Q: How can a small helical protein grip a surface where exposed aromatic rings and aliphatic patches lie among charged side chains? That is the problem at this site on the sensory transduction protein RegX3.

The target sequence is: MRILIVEDDERVGAALEAFLARSGYATVRATDGAAALDLLGVDTEVVLLDLGLPDVDGIDLCRRIRGRSDVPIVIVTARNQVTERIKGLRAGADDFVVKPYDVHELLARIEAVTRRSRPMRAESEARVLLDDGEVQIDLVARQVLVGGGLIDLTRKEFDIVAVLARYPGVAVPKERLIREVWNTDWRGFGHSLEVHVGAIRKKTGERRLIETVRGVGYRLAGS

The starting 63-residue minibinder is: MSAVERLESAEERFEKHQEKFERYFKKKDESGEKDPEKDQEEVERQDELNDELEERFTEVLNQ

A model of the two together, with the target as the first chain:
């Protein structure tokens, strides 16, 4: 399964291919609408479509792709008018991403429209309370309180806790944590994850915020 | 320096450190020795270089 990138700018296209490959996606790139239609296949997981193509109107291409396939289509463009968004969605796009964006936003939107999202339930809470309120995780303020005392977590340490807090009661696989914190399927962050979990545990003392689930991954304790 | 050149430089720096990182943790895994301060140093450097690389990708993609 692969991402079909429809982008005519060589520098942007190459960077997008490199970034998505780093993130664990197979990619193929079309530089015009005719190539996009030729490369679209049953193995296409998602189409990333730039509207500024040299040979066809990008909205018309979106309609043609939709006419052939139910493949997820994410439009990525500098066109930011509400009318352009409506046109794209009506032409069959599943999402519309306006520049400027960062790479985390792009990945999140790809995952939202594809089958890469795990079917475990994520909770959208601003604050997560554990252990009868002894542990408070504030996702907006990016703070963890244990017994009323603020825990001084680094950015990555908090990111790990935040991922676990979105899946309370669920053992989150190490691969999923690496994916959500470092935006990659590459396992070269395995040692980094282990070191950060160790640091979190040291900072929370005998109150073990994170449980190891042997052979699976990590879970918030008392969730 | 162009956005593409900055991205290429960030990729090179990440790859170079990654070679050191893998050698360090391989030796550590084989010996069983513990050095939490050195572990943290290597991990923070990897994270810093990865964050920079992602910023350089973002710059190129928004041209």
């Amino acid at each position: 399964m692969r991402i079909l990138i429809v982008e005519d700018d060589e520098r942007v296209g190459a960077a997008l291919e490199a970034f998505l490959a780093r993130s664990g996606y197979a990619t193929v790139r079309a530089t015009d609408g005719a190539a996009a239609l030729d490369l679209l296949g049953v193995d296409t997981e998602v189409v990333l479509l730039d509207l500024g193509l040299p040979d066809v109107d990008g909205i018309d291409l979106c309609r043609r792709i939709r006419g052939r396939s139910d493949v997820p289509i994410v439009i990525v463009t500098a066109r930011n008018q509400v009318t352009e968004r409506i046109k794209g969605l009506r032409a069959g796009a599943d999402d519309f991403v306006v520049k400027p964006y960062d790479v985390h936003e792009l990945l999140a939107r790809i995952e939202a429209v594809t089958r890469r999202s795990r079917p475990m339930r994520a909770e959208s809470e601003a604050r997560v309370l554990l252990d009868d309120g002894e542990v408070q995780i504030d996702l907006v303020a990016r703070q963890v309180l244990v017994g009323g005392g603020l825990i001084d977590l680094t950015r990555k340490e908090f990111d790990i806790v935040a991922v676990l807090a979105r899946y309370p009661g669920v053992a989150v696989p190490k691969e999923r944590l690496i994916r959500e914190v470092w935006n990659t399927d590459w396992r070269g962050f395995g040692h980094s994850l282990e070191v950060h979990v160790g640091a979190i545990r040291k900072k929370t003392g005998e109150r073990r915020l994170i449980e190891t689930v042997r052979g699976v991954g990590y879970r918030l304790a008392g969730s | 320096m162009s956005a593409v050149e900055r991205l290429e430089s960030a990729e090179e720096r990440f790859e170079k450190h990654q070679e050191k990182f893998e050698r360090y943790f391989k030796k550590k895994d084989e010996s069983g020795e513990k050095d939490p301060e050195k572990d943290q140093e290597e991990v923070e450097r990897q994270d810093e270089l990865n964050d920079e690389l992602e910023e350089r990708f973002t710059e190129v993609l928004n041209q």

A: It has to cover the nonpolar patches while giving the nearby polar groups partners. All structures and binding changes discussed here are computed predictions, not laboratory measurements.

Q: Each mutant is compared with the parent, the best binder so far. The binder's F57, in helix 2, rests against target A15, A18 and F19. Would F57W be a gain or a loss for binding?

A: Neither one, as predicted, so F57 stays. Tryptophan keeps those partners and reaches target R22, but binder Q46 loses hydrogen bonds and binder F14 leaves target W186. These changes may offset each other.

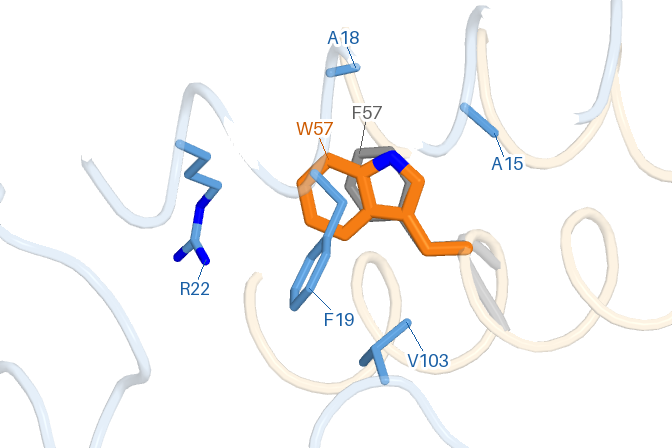
F57W is shown with the old side chain gray, the new one orange, and target A15, A18, F19 and R22 blue. Here and below, any dashes link polar atoms that lie close in one sampled model; the text follows the consensus of the predictions, so the two can differ.

Q: Binder V4, in helix 1, touches target R11. T58, in helix 2, meets target D102 and hydrogen-bonds to the V103 backbone. Is V4T/T58E a gain, a loss or neutral?

A: A predicted gain, and this becomes the parent. T4 only grazes R11. E58 keeps the backbone bond and adds packing against V103, despite sitting near negatively charged D102. Binder F21 and E22 now engage target W186, which may outweigh contacts lost elsewhere. Neither mutation can be credited alone.

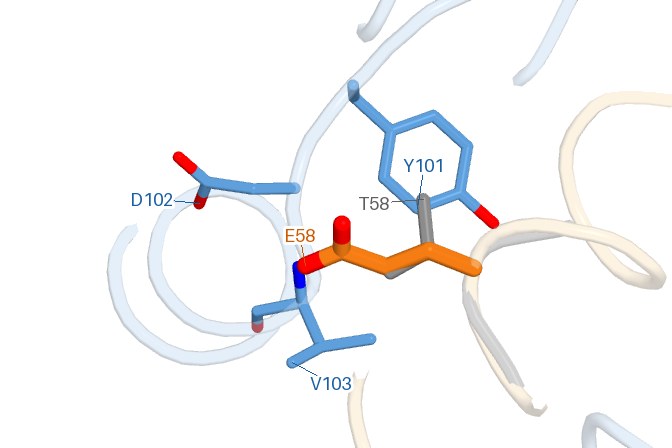
T58E is shown with target Y101, D102 and V103.

Q: Binder F14, in helix 1, lies against target W186 and F189. How does F14Y fare against the parent?

A: It fares better in the prediction and is carried forward. Tyrosine adds a hydroxyl to the ring and keeps F189, but no longer touches W186. The contacts do not explain the improvement.

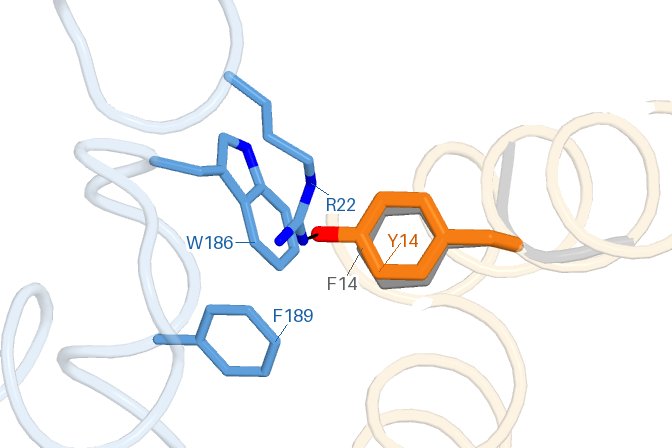
F14Y is shown with target R22, W186 and F189.

Q: Binder E54, in helix 2, touches target V103 and hydrogen-bonds to H104 and N183. Gain, loss or no change from E54D?

A: A computed gain, so D54 joins the parent. It gives up H104, keeps V103 and N183, and forms a salt bridge with target R22. Being one methylene shorter probably places the carboxylate better for that arginine.

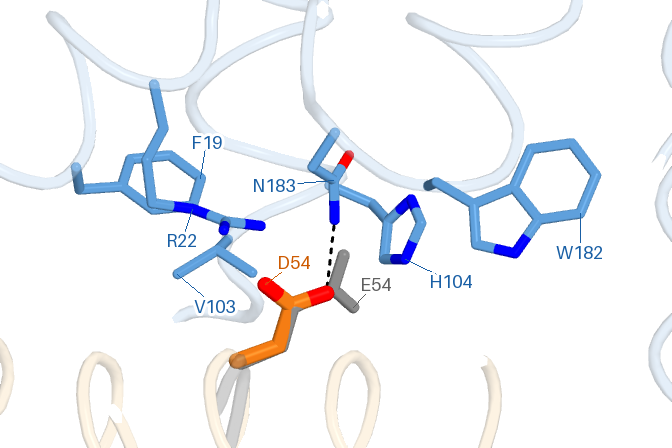
E54D is shown with target R22, V103, H104 and N183.

Q: In this parent, binder F57 contacts target R22 as well as A15, A18 and F19. Would F57Y help or hurt?

A: Neither, by prediction, and F57 remains. Tyrosine loses R22 but covers the other partners. All the rings tried here reach that nonpolar patch, which may be what matters most.

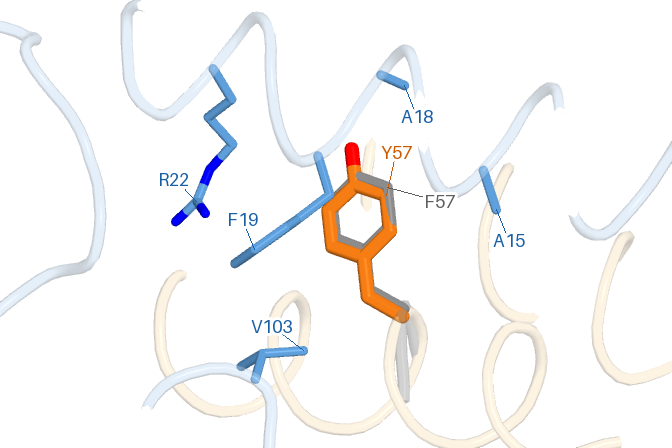
F57Y is shown with target A15, A18, F19 and R22.

Q: On helix 2, binder D51 forms a salt bridge with target K156, as D54 does with target R22. How would you label D51Y/D54Y: gain, loss or neutral?

A: A large predicted loss, so both aspartates stay. Y51 hardly reaches target R155, while Y54 spreads over target F19, R22, V103, H104 and N183. Both salt bridges vanish, and helix 1 loses packing against target W186. Extra surface apparently cannot replace charge pairing, though the mutations' effects cannot be separated.

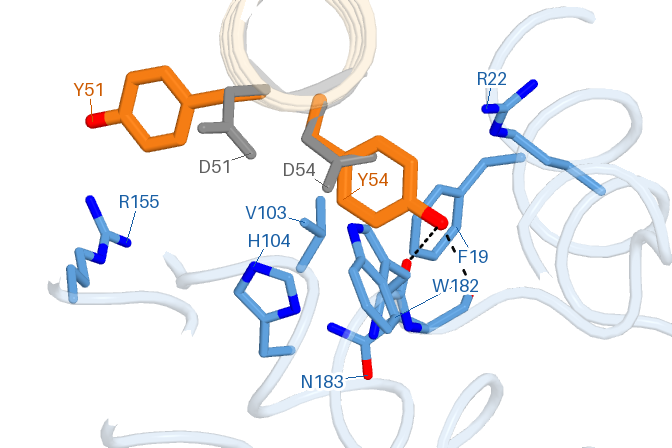
D51Y/D54Y is shown with target F19, R22, H104, R155 and N183.

Q: Binder L53, in helix 2, leans on target R22. How does L53E compare with the parent?

A: It is predicted to fare worse and is dropped. Glutamate still touches R22 but forms no salt bridge. Leucine probably suits the arginine's hydrocarbon stem better, and an opposite charge nearby does not guarantee an ion pair.

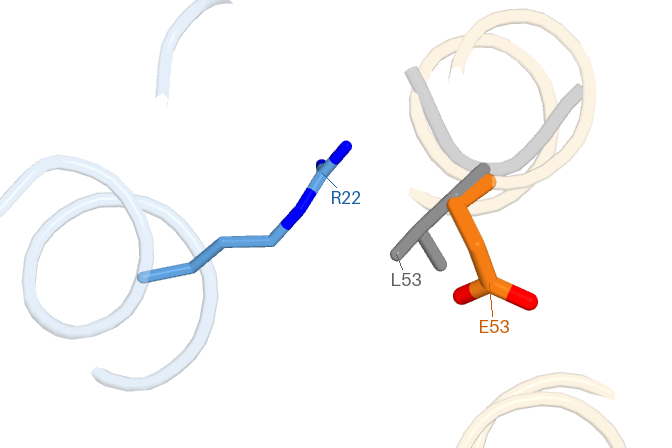
L53E is shown with target R22.

Q: Binder F21, in helix 1, sits against target W186, G188 and H191. Gain, loss or no change from F21S?

A: A large loss in predicted binding, so F21 is kept. Serine makes only a glancing contact with W186. A small polar group presumably cannot fill the space where the phenyl ring spans those residues.

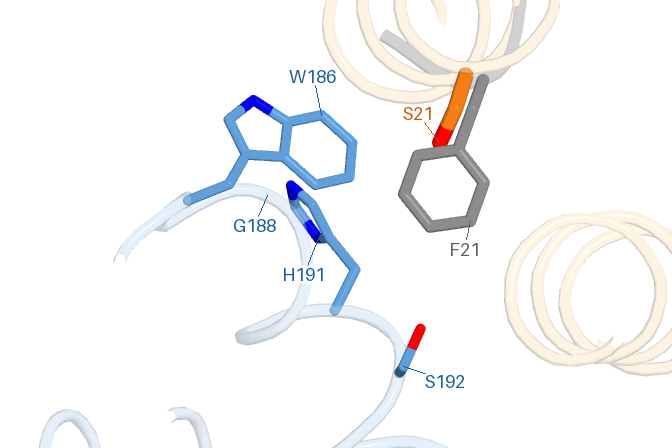
F21S is shown with target W186, G188, H191 and S192.

Q: Binder D29, in helix 1, just brushes target H191. Would D29T be a gain or a loss?

A: Neither one in the model, and the parent stands. Threonine has no lasting target contact, suggesting that the aspartate's light touch contributes little.

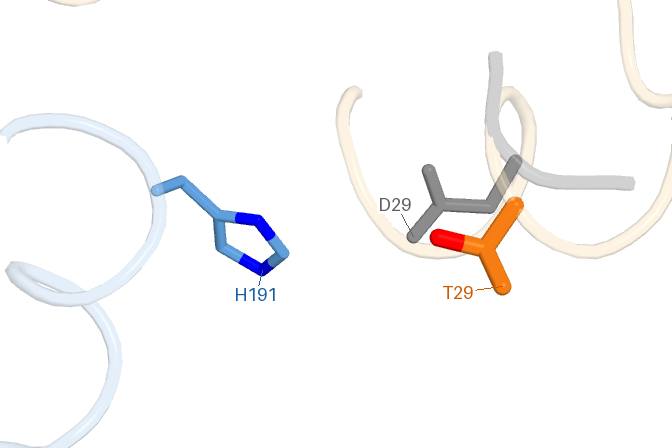
D29T is shown with target H191.

Q: Binder E58 touches target V103 and bonds to its backbone, but lies against the like charge of target D102. Is E58K a gain, a loss or neutral?

A: Neutral, as computed, so E58 stays. Lysine only skims target Y101, D102 and V103. Relief of repulsion may balance the lost contacts, or this position may matter little.

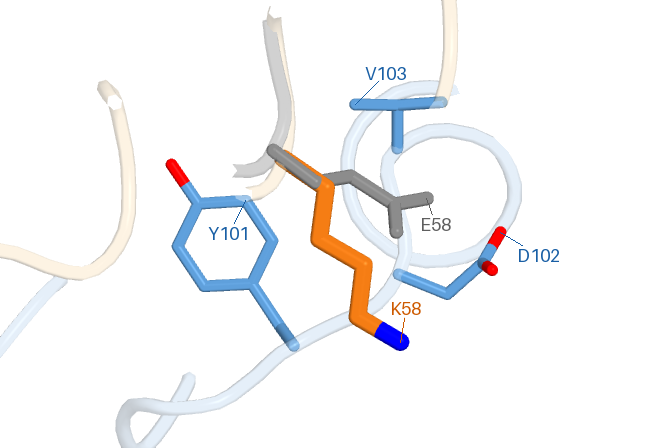
E58K is shown with target Y101, D102 and V103.

Q: Binder F25, in helix 1, presses against target H191. How does F25L fare?

A: Far worse, by prediction, and F25 is retained. Leucine still touches H191, while binder F21 loses target G188. A flat ring may fit the histidine and support F21 better than a branched chain, though these small contact changes hardly explain so large a drop.

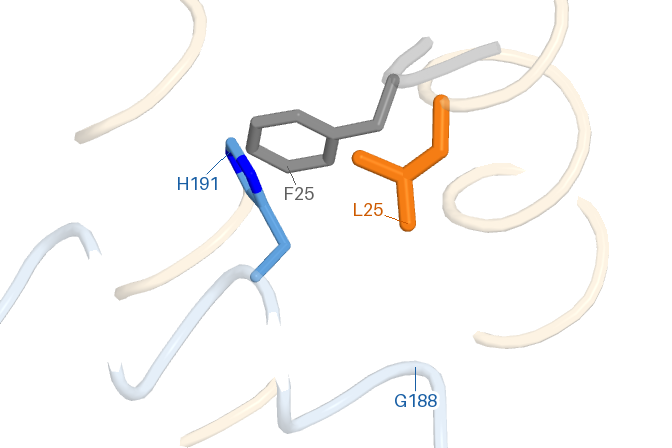
F25L is shown with target G188 and H191.

Q: Binder Q18, in helix 1, lies along target W186. Gain, loss or no change from Q18K?

A: No real change is predicted, so Q18 stays. Lysine also meets W186, probably because either side chain can lay methylene groups against the ring. Binder F21 loses target G188 here too, so that contact alone is unlikely to explain F25L.

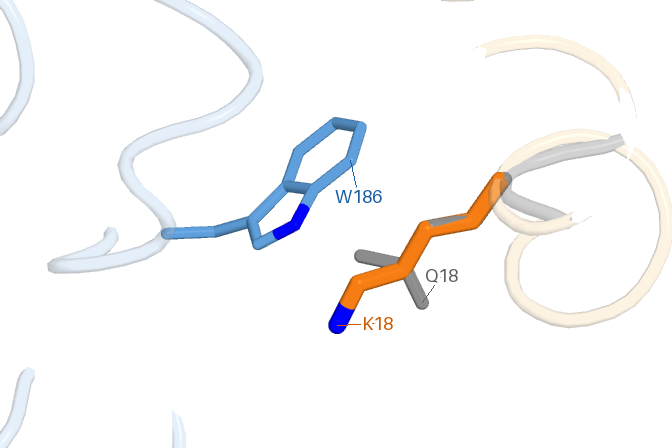
Q18K is shown with target W186.

Q: Binder S31, in helix 1, has no consistent contact with the target. Would S31T be a gain or a loss?

A: Neither is predicted, and the parent is unchanged. Threonine also stays clear of the target, so its extra methyl likely has nothing to engage.

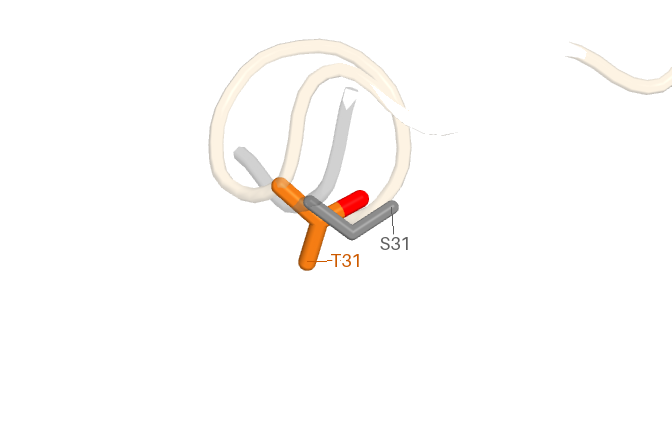
S31T is shown with no target residue close enough to draw.

Q: Binder D29 grazes target H191, and Q46, in helix 2, touches target W186 and F189. Would you call D29I/Q46W a gain, a loss or neutral?

A: A large computed loss, and neither mutation is kept. I29 reaches target R187 and G188, while W46 retains only F189. Binder Q18 and F21 also lose target W186, although binder K26 picks it up. The bulky tryptophan may disrupt this cluster, but isoleucine could share the blame, even though threonine is tolerated at 29.

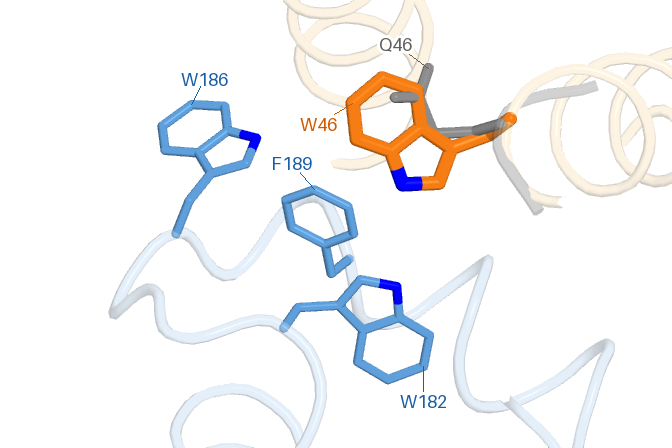
Q46W is shown with target W182, W186 and F189.

Q: Binder E22, in helix 1, both touches and hydrogen-bonds to target W186. How does E22I fare against the parent?

A: About equally in the prediction, so E22 remains. Isoleucine keeps the packing without the hydrogen bond, suggesting that nonpolar contact can serve as well here.

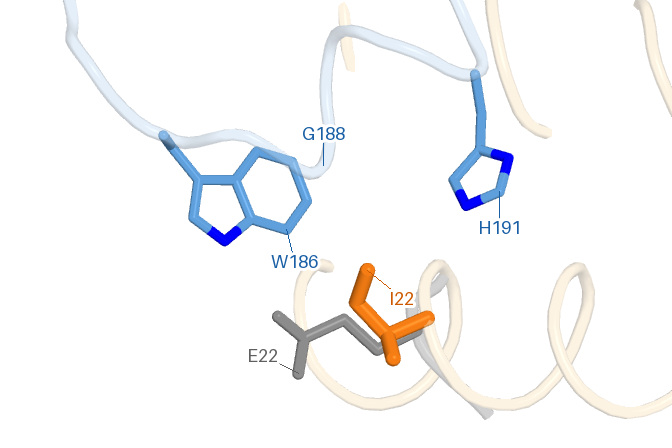
E22I is shown with target W186, G188 and H191.

Q: Which design is best overall?

A: The one carrying V4T/F14Y/E54D/T58E. It is predicted to bind far better than the start, and its interface is modelled with confidence.

Its sequence is: MSATERLESAEERYEKHQEKFERYFKKKDESGEKDPEKDQEEVERQDELNDELDERFEEVLNQ

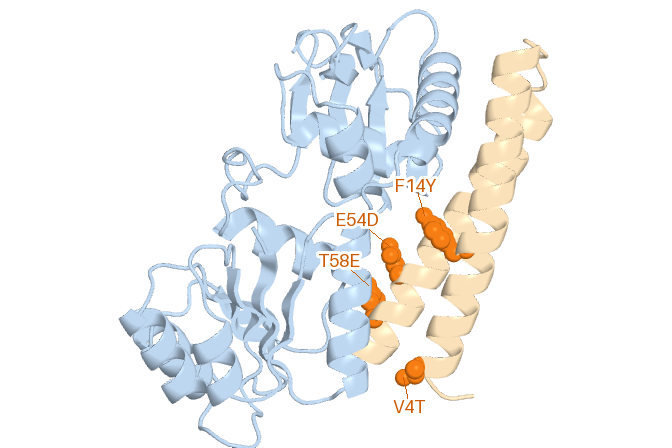
The whole final complex is shown with the target pale blue, the binder pale orange, and side chains that differ from the start as orange spheres.

Q: What does this target want from a binder?

A: On helix 1, the predictions favor phenylalanine at 21 and 25, together covering target W186, G188 and H191. They prefer tyrosine to phenylalanine at 14, for unclear reasons. Binder positions 18, 22, 29 and 31 each tolerate the single substitution tried.

On helix 2, they favor aspartates at 51 and 54, paired with target K156 and R22, leucine at 53, and an aromatic ring at 57 over target A15, A18 and F19. Binder T4 and E58 are favored as a pair, although 58 accepts either charge. Binder V43, V60 and L61 supply further packing, and D47, N50 and N62 supply hydrogen bonds, but their importance is untested.

The predictions argue against shrinking the binder's rings at 21 or 25, putting glutamate at 53, exchanging both salt-bridging aspartates for tyrosines, or combining tryptophan at 46 with isoleucine at 29.